# Substitutions in a minibinder against a bacterial NAD-dependent protein deacylase

Our target was a bacterial NAD-dependent protein deacylase: MDSATVAIGERLKRARSVVVLTGAGVSAESGIPTFRGPEGLWQQYKPEDLATPEAFQRDPTLVWQWYDWRRQKIAQASPNPAHHALVQIERIVPEFTLVTQNIDGLHGLAGSQRLIELHGCIWRVRCQAERTVRENREVPLPIIPPRCGCGSLLRPDVVWFGEPLSVETQVQAFATVESADVFLTVGTSALVQPAASLPILARERGAFVVEINPTSTPITPFVDSYLQGQAGILLPQVLSILTMG

The starting design was this 69-residue minibinder: RSPYYEYLEEILEAFGELYLEKARSRGRSLERVKDFLSRWYIEEYRDERGRTHYILKYGDIVMFDFVAN

A model of the two together, with the target as the first chain:
Amino acid sequence: MDSATVAIGERLKRARSVVVLTGAGVSAESGIPTFRGPEGLWQQYKPEDLATPEAFQRDPTLVWQWYDWRRQKIAQASPNPAHHALVQIERIVPEFTLVTQNIDGLHGLAGSQRLIELHGCIWRVRCQAERTVRENREVPLPIIPPRCGCGSLLRPDVVWFGEPLSVETQVQAFATVESADVFLTVGTSALVQPAASLPILARERGAFVVEINPTSTPITPFVDSYLQGQAGILLPQVLSILTMG
Amino acid sequence: RSPYYEYLEEILEAFGELYLEKARSRGRSLERVKDFLSRWYIEEYRDERGRTHYILKYGDIVMFDFVAN
């Protein structure tokens, strides 16, 4: 365990407010596929072909068949040691907020409570007429496309390409990031706004910013500490330091 | 006018309200609150290809860059 890991754990011991941003790298460690299917039906599609309002308008059955397949794959996955370590860190630190780009629901399944799902969650459905949101964990979906009790189509409660994040979600993420004493960015590519700028904003406001990722990213030169490796190995190591007397 | 501009304005308005509430509960000075909020702004410009950009910034940090055509 190197000195950087120890220093980060020691900072977490003293922190009043910790914010963690997670991305696809954390989900990948649980075996979540990267949207292209295996050699079957879904290999011919890019996410940009199906995860749009226009694709859903044009063929809601096709889009829902794709999400049904993704739901099946995600249902076979489990939270990994990174998810579990973040739950334990949340229980220890006075103020903790987890912000995730992931829609797989694994942070919630692991027990994370102060959680902002920037892009929504695959396990929620939204009525297009009533705008109500409900949890649905049925695998496979019994009827495709699923409909609300009012008769209107349901859609996945996720953010598609071309759709903005909800104002409430974005405002909460900004406010939380501004107040952080320690900011961890974990398993992100740092290519897409606003997630790419959140660590930089945190540092400008005085946070100690840590990046945990197997490879460097465009923000690596701007963080205070970079731990190269898998989150499922490094986060438990950081947690072990935090829990030492 | 632009849905992007309206979205960014809505963010700034809602964020200002929430931030004031959180800053008060944390005992932050009025000076610190004014400094932080004053650094957020919306920038609009046309690029070399004639596309209009709607940008939300905090100082020099780009938070969003929406391109309209």

Every structure and every verdict on binding here was predicted by computation, and none was measured.

## Y19V

Let's begin with Y19V, which was predicted to be neutral. On the binder's first helix, tyrosine had rested against target E178, and the smaller valine met target A175 instead. Elsewhere, binder R32 gained a backbone hydrogen bond to target R205, while binder R39 lost its salt bridge to target E204. The starting design remained our baseline.

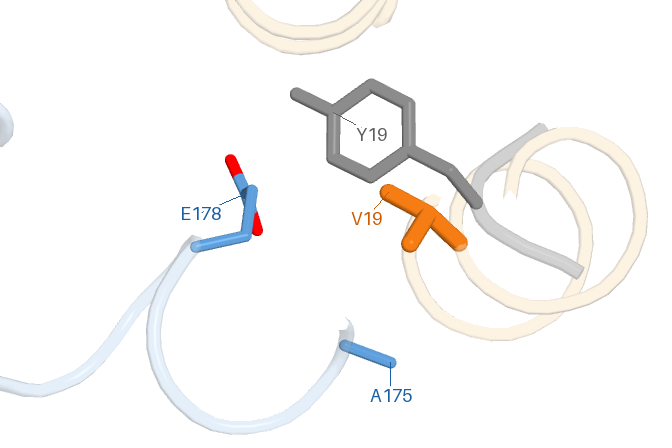
Y19V near target A175 and E178, with the old side chain gray, the new one orange and target residues blue. Dashes in these pictures mark polar contacts in a single prediction; some don't hold up in repeat predictions, and the text doesn't count them.

## F36E

F36E made no real difference to the prediction. Phenylalanine, on the second helix, had lain against target E178 and R205. Glutamate gave up E178 but formed a salt bridge with R205, which may have compensated for the missing ring. The substitution was not kept.

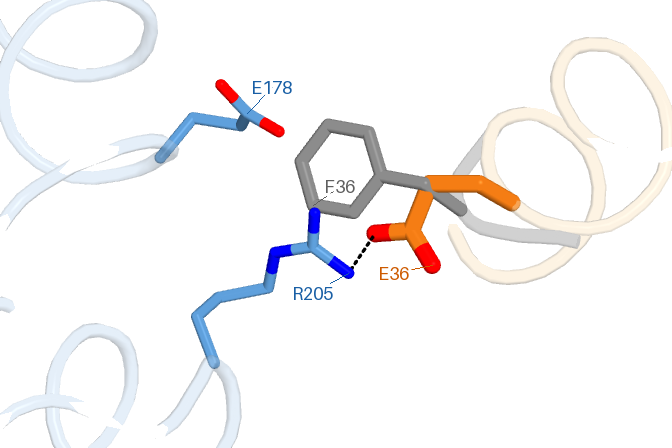
F36E beside target E178 and R205.

## F36W

What about F36W? It also came out level with the baseline. Tryptophan kept the old contacts and reached target F174 and L201, but binder L56 lost touch with F174, and binder F15 with target A175. The bigger ring seemed merely to redistribute the packing, and phenylalanine stayed.

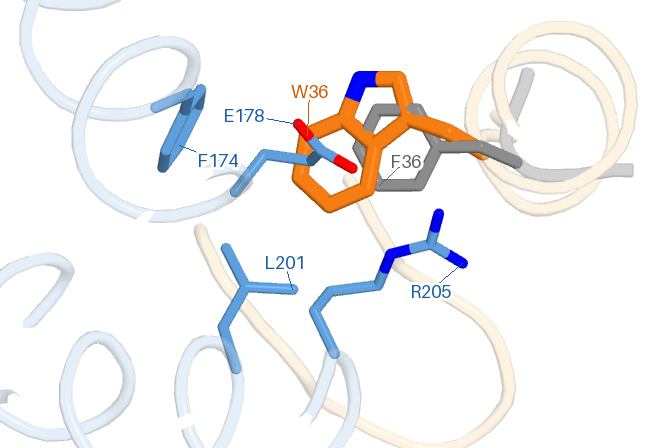
F36W with target F174, E178, L201 and R205.

## A14K

The A14K mutant came out ahead in the prediction and became the baseline. Alanine, on the first helix, had only grazed target V167 and V171, whereas lysine settled against V167. Remember that lysine carries its charge on a long hydrocarbon stem, which plausibly suited the valine. Hydrogen bonds also appeared from binder Y19 to target E178, and from binder R26 to the backbone of target S179.

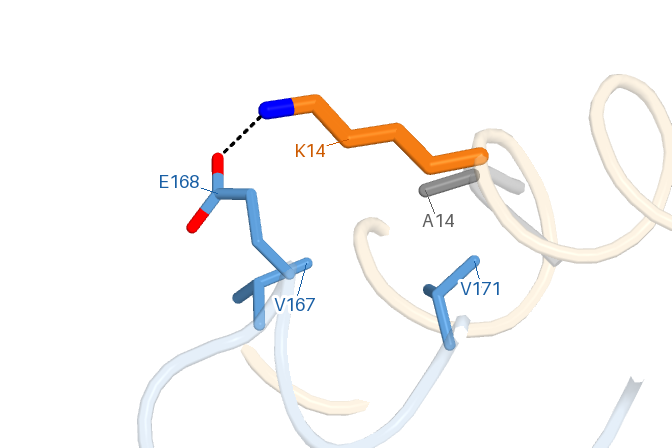
A14K alongside target V167, E168 and V171.

## F15L+V33A

F15L+V33A brought a large predicted gain, and both substitutions were carried forward. On the first helix, phenylalanine had touched target V171, F174 and A175, while leucine kept only V171. Binder position 33, on the second helix, made no lasting contact before or after. Binder R32 gained a hydrogen bond to the backbone of target E178, but binder L18 lost its packing. These contacts did not explain so large a gain, and neither substitution was tested alone.

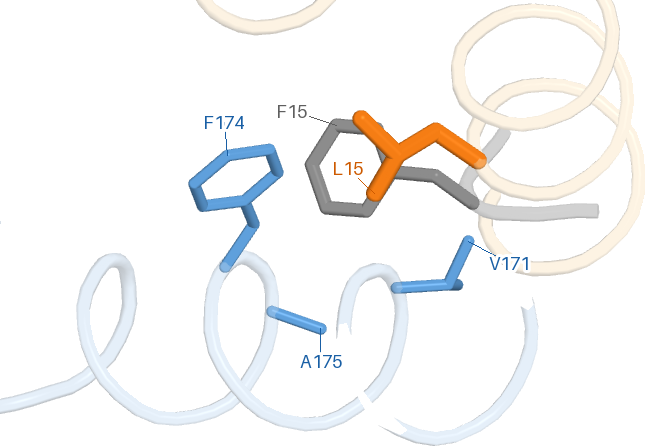
F15L facing target V171, F174 and A175.

## R28Q+W40F

With R28Q+W40F, the prediction hardly moved, so the baseline stood. Glutamine gave up the salt bridge between the binder's loop residue R28 and target E178. On the first strand, phenylalanine kept tryptophan's contact with target F174 but not with L201. New packing elsewhere, including binder F36 against target F174, may have offset those losses.

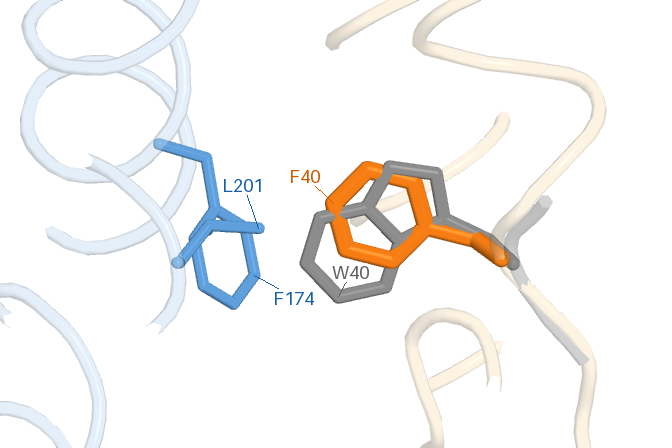
W40F next to target F174 and L201.

## R32Q+M63Q

R32Q+M63Q was predicted to be deleterious and was dropped. From the second helix, arginine had formed a salt bridge with target E178 and hydrogen bonds to the target backbone at E178 and R205. Its shorter, uncharged replacement held no steady contact. On the third strand, Q63 stayed against target F174 and traded methionine's packing with target S197 for a hydrogen bond, while binder V62 lost its backbone hydrogen bond to that serine. Either substitution, or both, could have been responsible.

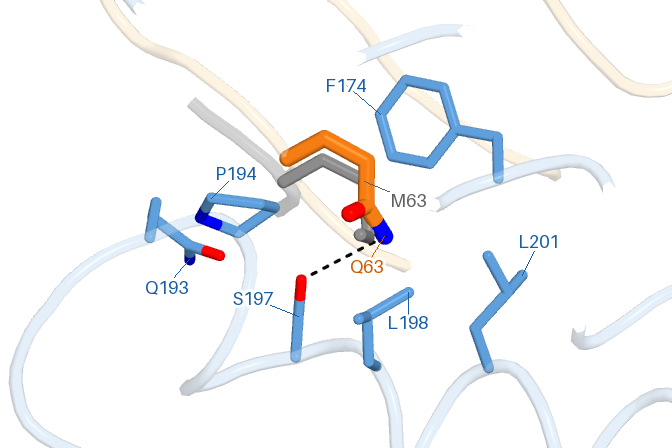
M63Q among target residues including F174, S197 and L201.

## F64I

F64I was neutral in the prediction and was not retained. The ring on the binder's third strand had met target Q170 and P194, and isoleucine leaned on target F174 instead. Apparently another sizeable hydrophobic side chain could serve here, even with a different partner.

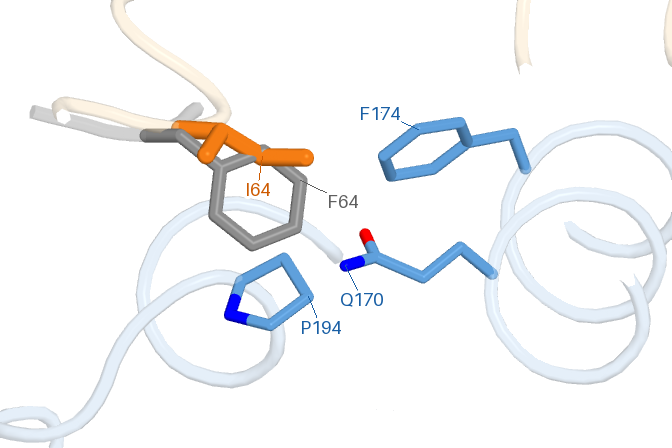
F64I with target Q170, F174 and P194.

## Y7R+F64A

The Y7R+F64A mutant came out far behind in the prediction and was discarded. Tyrosine, early in the first helix, had nestled against target P164, L165 and V167 and hydrogen-bonded to the L165 backbone. Arginine exchanged all that for a salt bridge with target E168. Meanwhile, alanine at binder position 64 lost target Q170 and P194 and only brushed V167. The new charge pairing probably could not replace so much packing, though each substitution's share remained unknown.

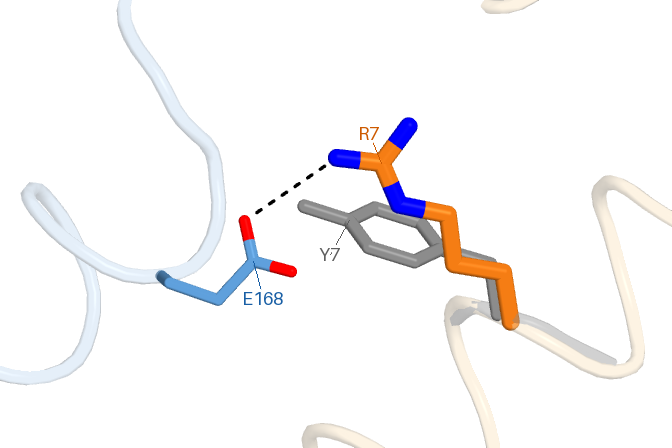
Y7R near target E168, with the old binder laid onto the new pose.

## E21S+D65H

Neither a gain nor a loss was predicted for E21S+D65H, and the baseline held. Binder positions 21, on the first helix, and 65, on the third strand, had no persistent contact with the target before or after, which likely accounted for their tolerance.

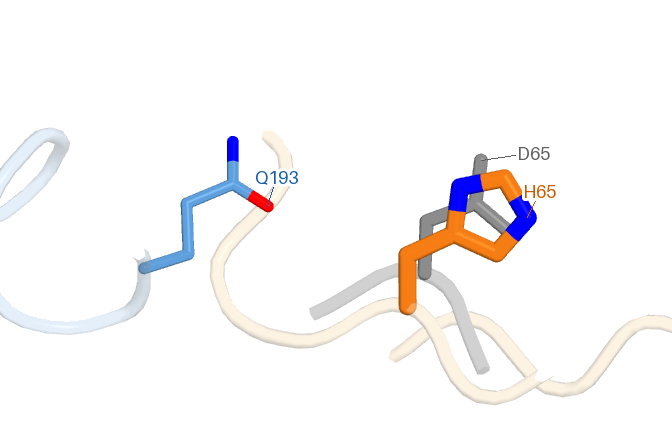
D65H shown with target Q193.

## Y19F

Y19F was predicted to be neutral and was set aside. Removing the hydroxyl removed the hydrogen bond to target E178, but the ring still lay against target A175 and now against E178 too. That hydrogen bond therefore looked dispensable.

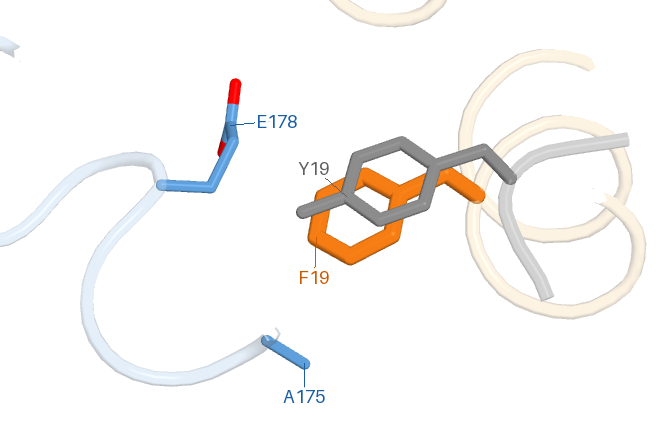
Y19F beside target A175 and E178.

## L15Y+M63D

For L15Y+M63D, the predicted loss was large, and the baseline stayed. Leucine had contacted target V171, and methionine target F174 and S197. The mutant could not be placed reliably on the target, so we had no new contacts to read. Aspartate may have put a charge against a hydrophobic surface, or tyrosine's hydroxyl may have fitted poorly where phenylalanine had once been accommodated.

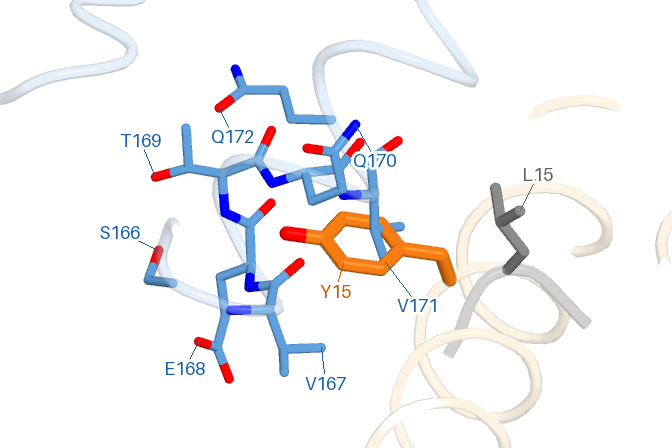
L15Y near target S166 through Q172, with the mutant laid onto the earlier design's pose.

## Y58F+F64L

Y58F+F64L came out about even in the prediction and was not adopted. On the second strand, phenylalanine preserved tyrosine's packing with target L201, E204 and R205, without the hydrogen bond to R205. Leucine at binder position 64 still touched target Q170 and P194. Keeping the packing seemed to be enough at both sites.

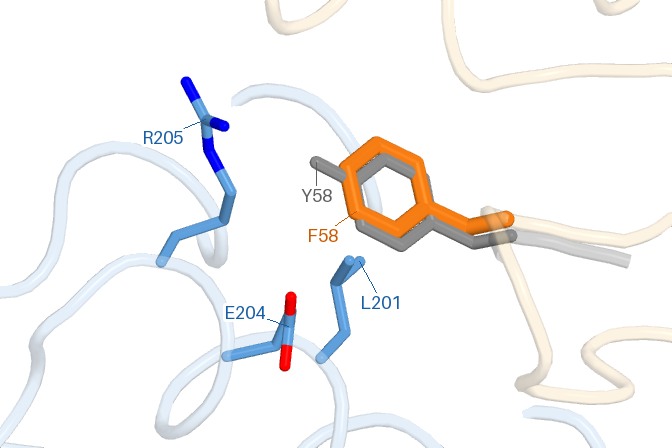
Y58F against target L201, E204 and R205.

## I11V

I11V left the prediction essentially unchanged, and isoleucine stayed. Although a carbon smaller, valine reached the same target residues from the first helix, V167, Q170 and F174, so the trimming presumably cost little.

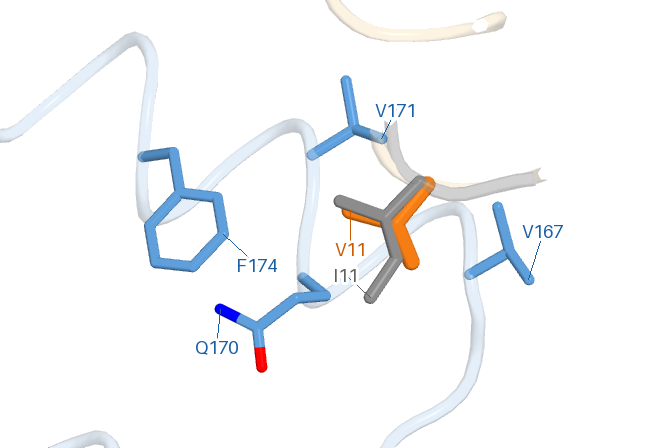
I11V with target V167, Q170, V171 and F174.

## Y19V+K22R

Y19V+K22R was predicted to be beneficial and became the baseline. Valine lost tyrosine's hydrogen bond but sat against target A175 and E178. A helical turn along, arginine reached A175, where lysine had made no stable contact. Binder L15 regained target A175 and binder L18 regained target V171 and Q172, although binder K14 left target V167. The first helix may thus have seated more snugly. Recall that Y19V alone had been neutral, but that was on a different baseline, so it did not single out K22R as the cause.

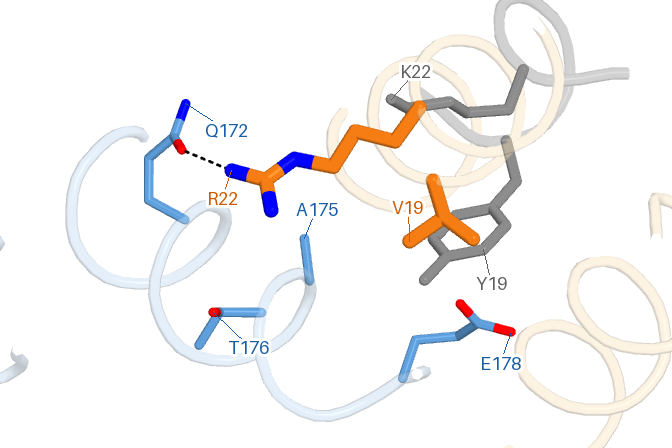
Y19V+K22R near target Q172, A175, T176 and E178.

## A14K+F15L+Y19V+K22R+V33A

That mutant was the best design overall. Carrying A14K+F15L+Y19V+K22R+V33A, it came out far ahead of the start in the prediction, with a confidently modelled interface.

Its sequence was: RSPYYEYLEEILEKLGELVLERARSRGRSLERAKDFLSRWYIEEYRDERGRTHYILKYGDIVMFDFVAN

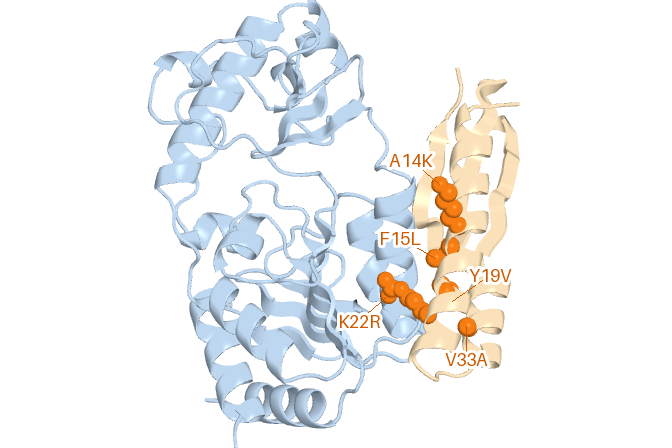
The whole final complex, with the target pale blue, the binder pale orange and side chains that differ from the start as orange spheres.

So what did this target want? The predictions favored hydrophobic cover for target V167, V171, F174 and A175. The binder's first helix supplied it through Y7, isoleucine or valine at 11, and L15, L18 and V19. Long, basic side chains accompanied them: R22 touched target A175, and K14 ended up against target V171, with a salt bridge to E168.

On the binder's strands, W40, L56, M63 and F64 gathered around target F174, Y58 covered target L201, E204 and R205, and V62 made a backbone hydrogen bond to target S197. The predictions accepted either aromatic residue tried at binder positions 40 and 58, and phenylalanine, leucine or isoleucine at 64. On the second helix, binder R32 paired with target E178, while position 36 tolerated either a ring or an acid.

What the predictions disfavored were paired substitutions that stripped the rings from binder positions 7 and 64, or made 63 polar or charged while also changing 15 or 32. They favored keeping that packing intact, and a new salt bridge or hydrogen bond was no guarantee of a gain.